The target is the ribosomal silencing factor RsfS from bacteria, a protein that binds the large ribosomal subunit and keeps the two subunits from joining. The sequence used here may be one domain of it.

Target sequence: MTLDELTHLAAEAIDDLKGRDLRQLEVADLTSVTDRMLLVTGTSNRHVKSIANAVIMASKQSGRRPLGIEGLDQAEWVLVDLGDVVVHVMTAQSRAFYQLEKLWSAPGEGDISEPEAGSEDLGAGS

The binder is a 64-residue minibinder.

Starting binder sequence: SEEEVLREAEEELKRIIRELFEEYEEVEDPGERREILQAIVEYLVQLDDVWEALEELEEEERRR

A model of the two together, with the target as the first chain:
């Protein structure tokens, strides 16, 4: 099974269960742990569990058992390790670190290079 | 420029993410590994947002 076929299999399962904000992240240049991560948000713990179970079942039906499954009981953040693809199914609440600060501006914000006195524009925008 | 800011953010995010993955591979405690992985995921989301913004700027340049 190719990386793209495995990704598509997982993405279809996610879409069938109405997962939100699916992101496909290429990480092969950043690590050797896996090649691609899929991130998706569920609207509740029950929804997260349903999405994760759909990914697990799709993988098994294709003849590939997940290498690991973490967090399914609590369903606040479930990790389904498919080897070359790792699927993260999360509630919005499990993203506490994301709320601390951003390194770059969201649309409509100032800039990400001026958080402190010494690092505005990272020396570029002056 | 907006592009320069995004390119600098991209490189900083990649550096941070690579360091976190290196730490993830060295740490054995399951709780610590999960915390590191959560940070990785959140930074990856930011990096993906930066990549999309850069693509939009490149498309605008092609329309000129």
């Amino acid at each position: 099974m190719t990386l793209d076929e495995l990704t598509h299999l997982a993405a279809e399962a996610i879409d069938d269960l109405k997962g939100r904000d699916l992101r496909q992240l290429e990480v092969a240049d950043l690590t050797s742990v896996t090649d691609r991560m899929l991130l998706v948000t569920g609207t509740s713990n029950r929804h997260v569990k349903s999405i994760a179970n759909a990914v697990i079942m799709a993988s098994k039906q294709s003849g590939r058992r997940p290498l690991g499954i973490e967090g399914l009981d609590q369903a606040e953040w479930v990790l389904v390790d498919l080897g070359d693809v790792v699927v993260h199914v999360m509630t919005a609440q499990s993203r506490a670190f994301y709320q601390l600060e951003k390194l770059w501006s969201a649309p409509g914000e100032g800039d990400i290079s001026e958080p402190e006195a010494g690092s505005e524009d990272l020396g570029a925008g002056s | 420029s907006e592009e320069e800011v995004l390119r600098e953010a991209e490189e900083e995010l990649k550096r941070i993410i690579r360091e976190l993955f290196e730490e993830y591979e060295e740490v054995e405690d399951p709780g610590e590994r999960r915390e590191i992985l959560q940070a990785i995921v959140e930074y990856l989301v930011q990096l993906d947002d930066v990549w999309e913004a850069l693509e939009e700027l490149e498309e605008e340049e092609r329309r000129r």

Everything below, structures and outcomes alike, is computed rather than measured: these are a model's predictions of binding, and nobody knows yet whether any of these designs really binds.

In the starting model, two binder helices lie across the target. On helix 1, Leu6 and Ala9 rest on target Trp104, Leu13 on Leu103, Lys14 and Ile17 on Leu30, and Phe21 on Leu30, Thr31 and Met37. On helix 2, Arg34 pairs with target Glu70, Leu37 and Val41 cover strand residues including Leu39, Leu79 and His88, Leu44 sits on Leu25 and Val27, and Asp48 and Asp49 pair with Arg23. Each step below changes the working design, which is the best one so far.

### Step 1: Ile16Leu and Leu37Tyr

Put simply, Ile16Leu plus Leu37Tyr is predicted to make this binder stick to the target less tightly. The working design stays as it is. Binder Ile16 only grazes target Leu103, while Leu37 lies against Trp77, Leu79 and His88. The model finds no trustworthy placement for the variant, so its new contacts can't be read. Tyrosine's extra bulk and its hydroxyl may suit the Leu37 site poorly, but the two mutations aren't separated.

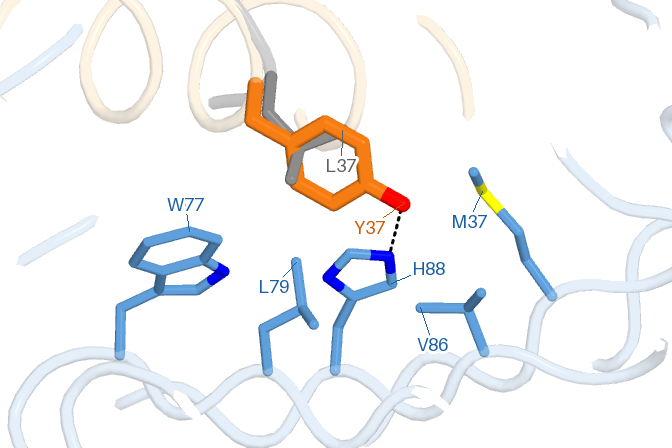
Leu37Tyr in close-up, with the old side chain gray, the new one orange, and target residues Met37, Trp77, Leu79, Val86 and His88 blue. Throughout, dashed lines are the polar contacts of just the one model drawn; a bond that most other predictions lack is treated as absent in the text.

### Step 2: Leu44Ala

Leu44Ala vs. the working design: predicted weaker, so it isn't kept. Binder Leu44, on helix 2, covers target Leu25 and Val27, both greasy residues. Alanine has much less side chain to cover them with, and that lost hydrophobic contact is the likely reason. The variant's pose is too uncertain to show what replaces it.

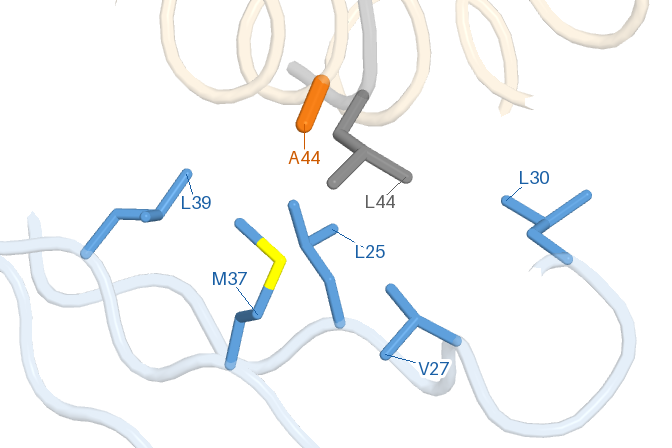
Leu44Ala in close-up, with target residues Leu25, Val27, Leu30, Met37 and Leu39.

### Step 3: Glu8Thr and Gln46Lys

Relative to the working design, Glu8Thr with Gln46Lys probably binds worse, by prediction, and is dropped. Binder Glu8 has no lasting contact before or after. Gln46 starts out against target Lys102, with a hydrogen bond to the backbone of Leu103; Lys46 holds neither. Putting a positive charge beside Lys102 may be part of the problem. The binder also shifts, and Leu13, Leu37 and Val50 lose their packing on Leu103, Leu79 and Trp104.

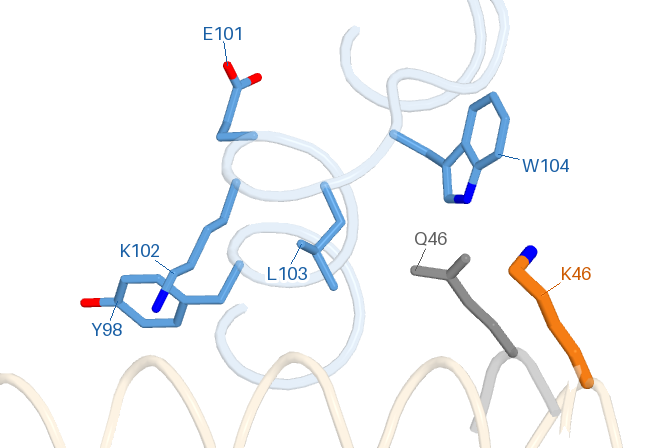
Gln46Lys in close-up, with target residues Tyr98, Glu101, Lys102, Leu103 and Trp104.

### Step 4: Phe21Leu

The Phe21Leu variant has been scored against the working design, and its predicted binding is judged far worse. The working design is unchanged. Binder Phe21, on helix 1, fills a spot formed by target Leu30, Thr31 and Met37. Leucine is still hydrophobic but smaller and not aromatic, so it probably fills that spot less well. The model can't place this variant with confidence, which leaves the new contacts unknown.

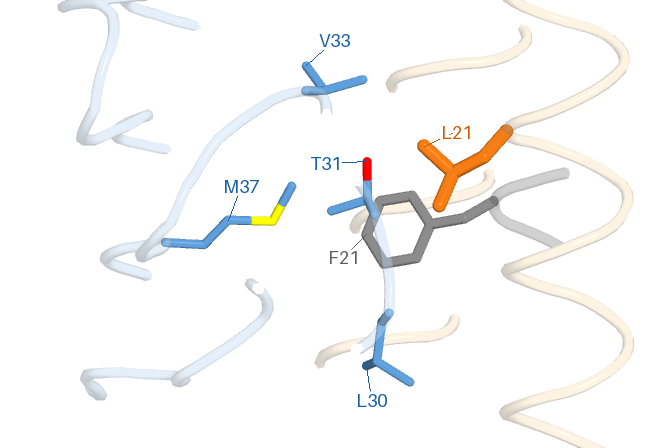
Phe21Leu in close-up, with target residues Leu30, Thr31, Val33 and Met37.

### Step 5: Glu12Lys, Arg34Ala and Tyr43Leu

In this binder, the trio Glu12Lys, Arg34Ala and Tyr43Leu is predicted to reduce binding, and none of it is carried forward. Binder Arg34 has the most to lose: it forms a salt bridge with target Glu70, hydrogen-bonds to the backbone of Trp77 and lies on that residue's ring. Alanine can do almost none of this, which may explain the drop. Glu12 merely brushes Leu103 and Tyr43 has no stable contact, but the blame can't be divided among the three, and the variant's own pose is unclear.

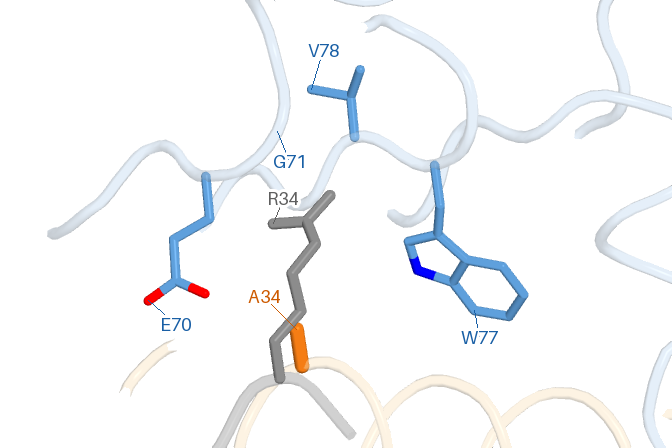
Arg34Ala in close-up, with target residues Glu70, Gly71, Trp77 and Val78.

### Step 6: Tyr43Ile

Taken on its own, Tyr43Ile appears to disfavor binding in the model's prediction, so Tyr43 stays. The contacts don't explain this one. Binder Tyr43, on helix 2, has no lasting contact with the target in the working design, and the variant has no reliable pose to compare.

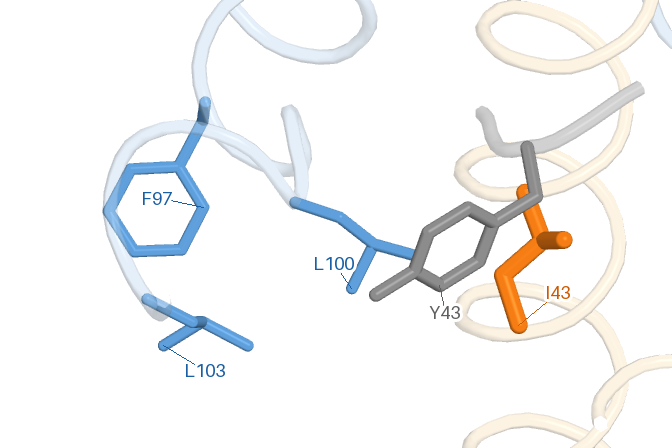
Tyr43Ile in close-up, with target residues Phe97, Leu100 and Leu103.

### Step 7: Tyr24Arg, Arg34Met and Glu42Lys

Put simply, Tyr24Arg, Arg34Met and Glu42Lys together are predicted to make this binder stick to the target more tightly. All three are carried forward into the new working design. Binder Met34 gives up the salt bridge and the backbone hydrogen bond but still lies against target Glu70. Lys42 keeps Glu42's place on Tyr98, and nearby Gln38 gains a hydrogen bond to Tyr98. Tyr24 only brushed Val33, and Arg24 makes no steady contact. Methionine is long and hydrophobic, so it may keep useful cover where alanine could not, though no single mutation can be credited.

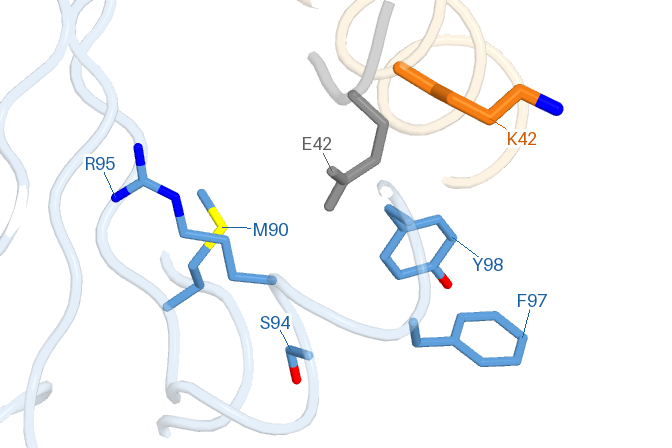
Glu42Lys in close-up, with target residues Met90, Ser94, Arg95, Phe97 and Tyr98.

### Step 8: Leu6Asn and Leu44Trp

Leu6Asn with Leu44Trp vs. the working design: predicted much weaker, and not kept. Binder Leu6 loses its packing on target Trp104 once it is asparagine. Trp44 actually touches more than Leu44 did, reaching Leu25, Glu26, Val27 and Leu30. But the binder shifts, Leu37 comes off His88 and Gln38 loses Tyr98. Tryptophan's size may force that shift, although Leu6Asn could contribute too.

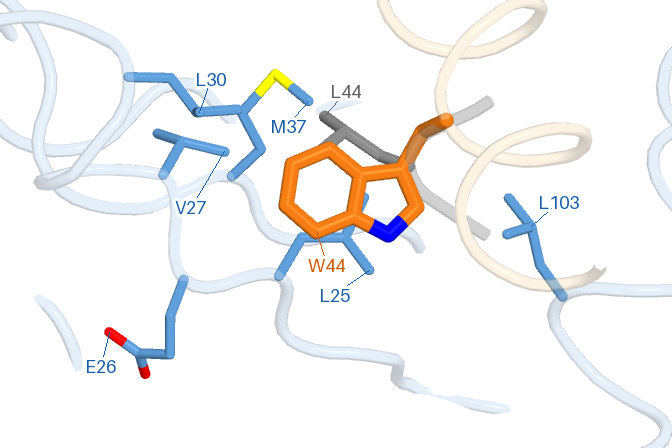
Leu44Trp in close-up, with target residues Leu25, Glu26, Val27, Leu30, Met37 and Leu103.

### Step 9: Glu2Lys, Leu6Phe and Leu47Trp

Relative to the working design, Glu2Lys, Leu6Phe and Leu47Trp together probably bind far worse, again by prediction. The working design stands. At the start of helix 1, binder Glu2 rests on target Pro107 and Leu6 on Trp104; neither Lys2 nor Phe6 keeps a steady contact. On helix 2, Leu47 grazes Leu30, and Trp47 just grazes Glu26 instead. Two large aromatic side chains arrive without gaining any real packing, so their bulk may simply not fit.

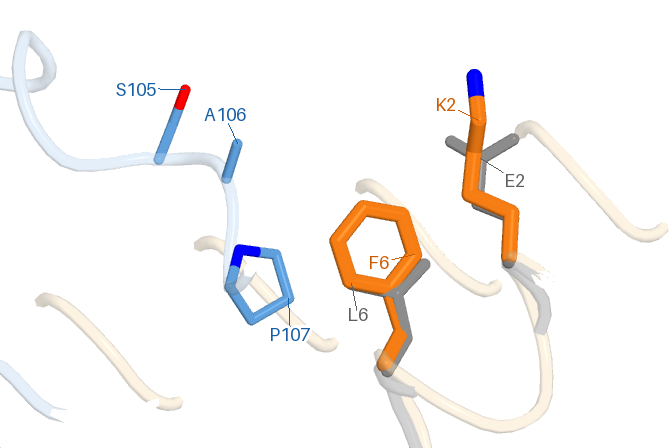
Leu6Phe and Glu2Lys in close-up, the old binder laid onto the new pose, with target residues Ser105, Ala106 and Pro107.

### Step 10: Leu6Phe, Gln38Trp and Val45Asp

The variant with Leu6Phe, Gln38Trp and Val45Asp has been scored against the working design, and its predicted binding is judged far worse. Nothing is kept. Binder Gln38 sits on target Trp77 and Tyr98 and hydrogen-bonds to Tyr98. Leu6 lies on Trp104, and Val45 skims Arg23, Leu25 and Leu39. No dependable pose comes back, so the three can't be told apart. A charged aspartate near Leu25 and Leu39 is one plausible cost.

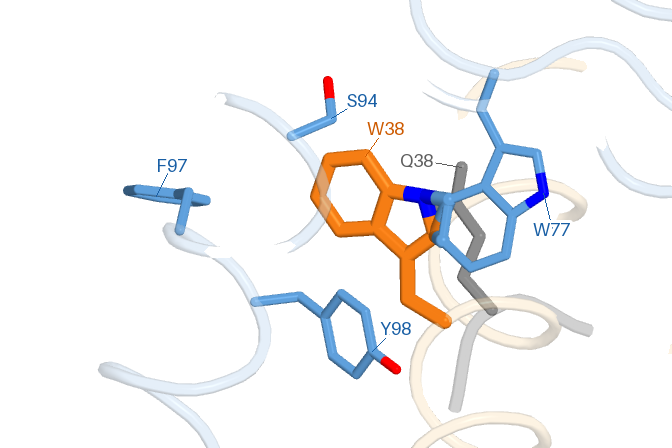
Gln38Trp in close-up, with target residues Trp77, Ser94, Phe97 and Tyr98.

### Step 11: Val45Tyr

In this binder, Val45Tyr is predicted to reduce binding, so valine remains. Binder Val45 makes only light contact with target Arg23, Leu25 and Leu39. Tyr45 packs on Arg23, Leu39, Met90 and Arg95, which looks like an improvement on paper. The listed contacts don't explain the loss, but it's a useful reminder that more contact isn't automatically better.

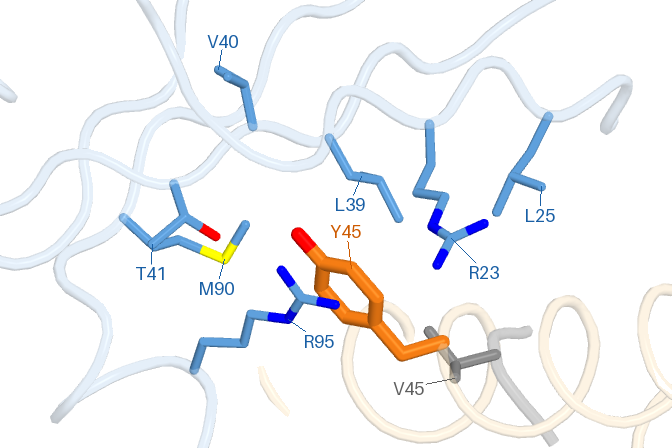
Val45Tyr in close-up, with target residues Arg23, Leu25, Leu39, Val40, Thr41, Met90 and Arg95.

### Step 12: Asp48Ser

Taken on its own, Asp48Ser appears to disfavor binding, according to the model, and the working design keeps its aspartate. Binder Asp48 forms a salt bridge with target Arg23 and also lies on Leu25. Serine is short and uncharged, and it only skims both. Losing the charge pair is the likely cause. Gln38's hydrogen bond to Tyr98 also disappears.

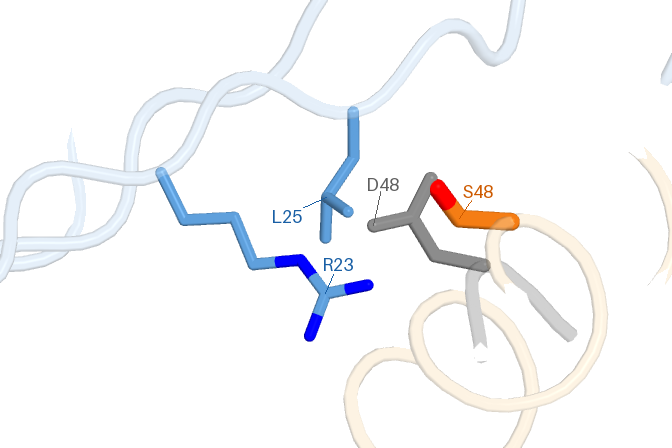
Asp48Ser in close-up, with target residues Arg23 and Leu25.

### Step 13: Gln46Phe and Asp48Glu

Put simply, Gln46Phe plus Asp48Glu is predicted to make this binder stick to the target much less tightly. Both are dropped. Binder Glu48 has the same charge as Asp48 and still lies on target Leu25, yet the salt bridge to Arg23 is gone. The longer side chain may not suit that pairing. Phe46 trades light touches on Glu101 and Leu103 for packing on Leu100, and its share of the loss is unknown.

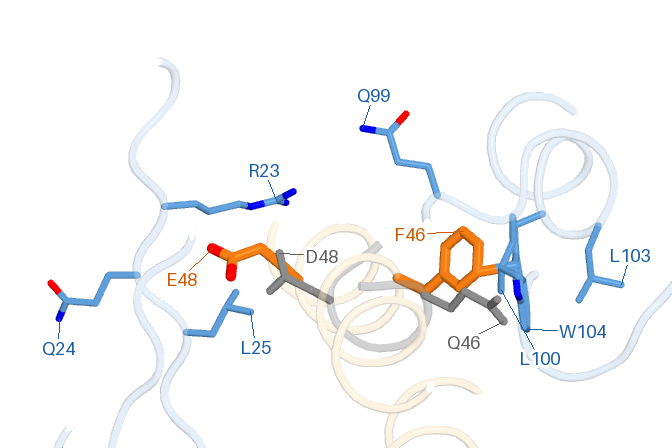
Asp48Glu and Gln46Phe in close-up, with target residues Arg23, Gln24, Leu25, Gln99, Leu100, Leu103 and Trp104.

### Step 14: Leu37Ala

Leu37Ala vs. the working design: predicted stronger, and it becomes part of the new working design. Binder Leu37 packs on target Leu79 and His88, whereas Ala37 hardly reaches them. The binder shifts, and its neighbors gain: Glu25 now lies on Val33, Met34 on Trp77 and Ile40 on Met37. A smaller side chain here probably lets the rest of the interface settle closer.

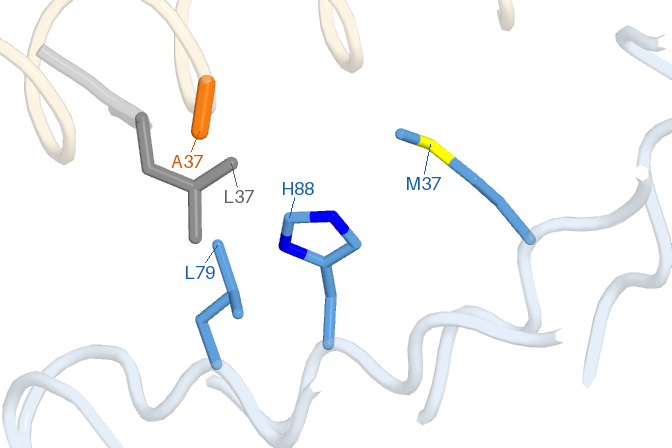
Leu37Ala in close-up, with target residues Met37, Leu79 and His88.

### Step 15: Ala37Gln

Relative to the working design, Ala37Gln probably binds far worse, by the same kind of prediction, so alanine stays. Binder Gln37 packs on target Leu79 and His88 and adds a hydrogen bond to His88. Even so, the binder shifts again, and Met34 loses Trp77 while Ile40 loses Met37. The larger side chain likely costs more at its neighbors than it earns itself.

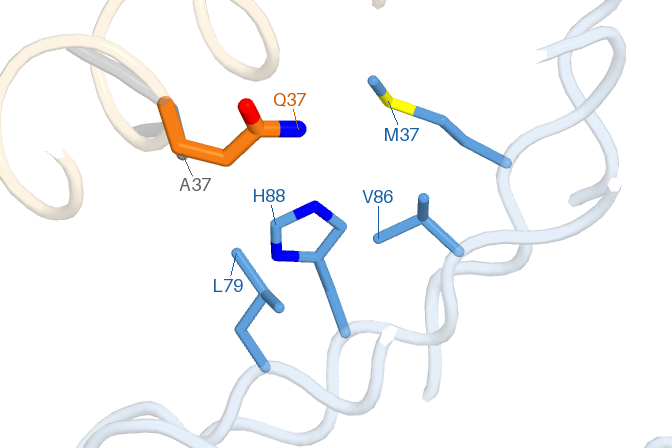
Ala37Gln in close-up, with target residues Met37, Leu79, Val86 and His88.

### Step 16: Gln38Lys and Leu44Ala

The Gln38Lys and Leu44Ala variant has been scored against the working design, and its predicted binding is judged better. Both mutations are carried forward. Binder Gln38 lies on target Trp77 at this point; Lys38 covers both Trp77 and Tyr98, perhaps because its side chain is longer. Ala44 gives up the packing on Leu25 and Val27, leaving light touches on Leu25 and Met37. After a shift, Met34 also reaches Leu79, while Phe21 leaves Met37. Leu44Ala alone was predicted weaker in the original design, so either the background now tolerates it or Lys38 outweighs it.

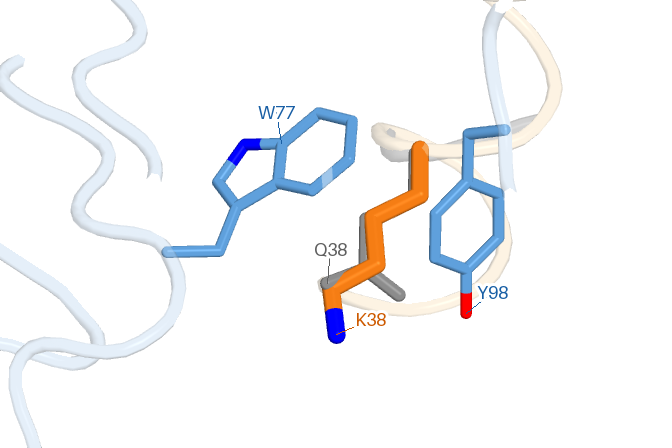
Gln38Lys in close-up, with target residues Trp77 and Tyr98.

### Step 17: Leu6Ser and Val41Thr

In this binder, Leu6Ser with Val41Thr is predicted to reduce binding by a large margin, and the working design stays put. Binder Leu6 no longer has a steady target contact, and neither does Ser6. Val41 packs on target Met37, Leu39, Trp77 and His88. Thr41 keeps the first three and swaps its packing on His88 for a hydrogen bond. A polar group in such a greasy patch may cost more than that bond returns, though Leu6Ser isn't ruled out.

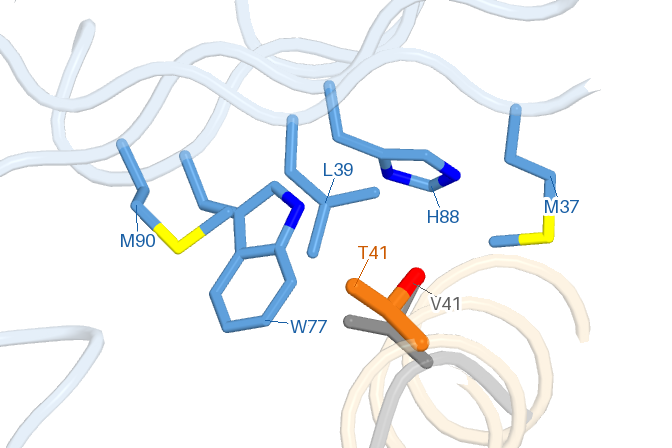
Val41Thr in close-up, with target residues Met37, Leu39, Trp77, His88 and Met90.

### Where it ends up

The best design overall is the one from step 16, predicted to bind far better than the start. It carries Tyr24Arg, Arg34Met, Leu37Ala, Gln38Lys, Glu42Lys and Leu44Ala.

Final binder sequence: SEEEVLREAEEELKRIIRELFEEREEVEDPGERMEIAKAIVKYAVQLDDVWEALEELEEEERRR

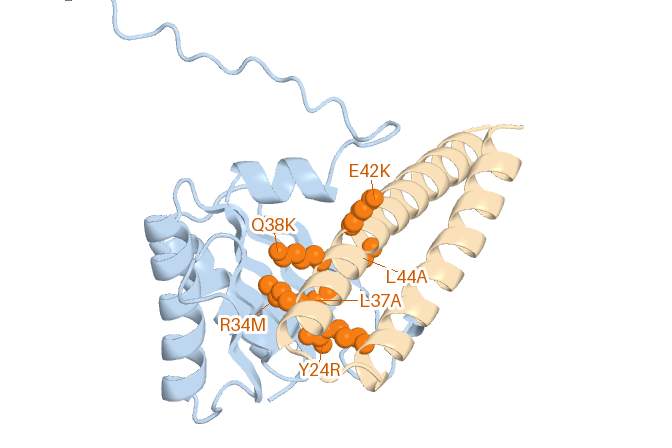
The whole final complex, target pale blue and binder pale orange, with the side chains that differ from the start shown as orange spheres.

### What this target wants from a binder

The predictions favor a hydrophobic core with charged or polar contacts around it. On helix 1, keep a large aromatic at position 21, which in the final model sits among target Val27, Thr31, Val33 and Thr34; leucine is far worse there. Ile17 and Lys14 cover Leu30, and Arg18 hydrogen-bonds to the backbone of Asp29, but none of these three was tested.

On helix 2, position 37 wants to be small: alanine beats leucine and glutamine, and tyrosine fared badly in a pair. Position 41 probably wants a purely hydrophobic side chain such as valine against Met37, Leu39, Trp77 and His88. Long side chains look good near Trp77 and Tyr98, with Met34, Lys38 and Lys42 all in the final design, though each arrived alongside other mutations. At position 48, keep aspartate for Arg23; serine is worse, and glutamate lost the salt bridge in a double mutant.

Avoid adding bulk just to gain contacts. Tyrosine at 45 is predicted worse despite touching more, and tryptophan at 44, 47 or 38 appears only in variants that did far worse. Position 44 depends on context: alanine hurt the original design but belongs to the best one. Changes at Leu6 always came with others and always did far worse, so leaving it alone is the cautious choice, even though the final model shows no steady contact there.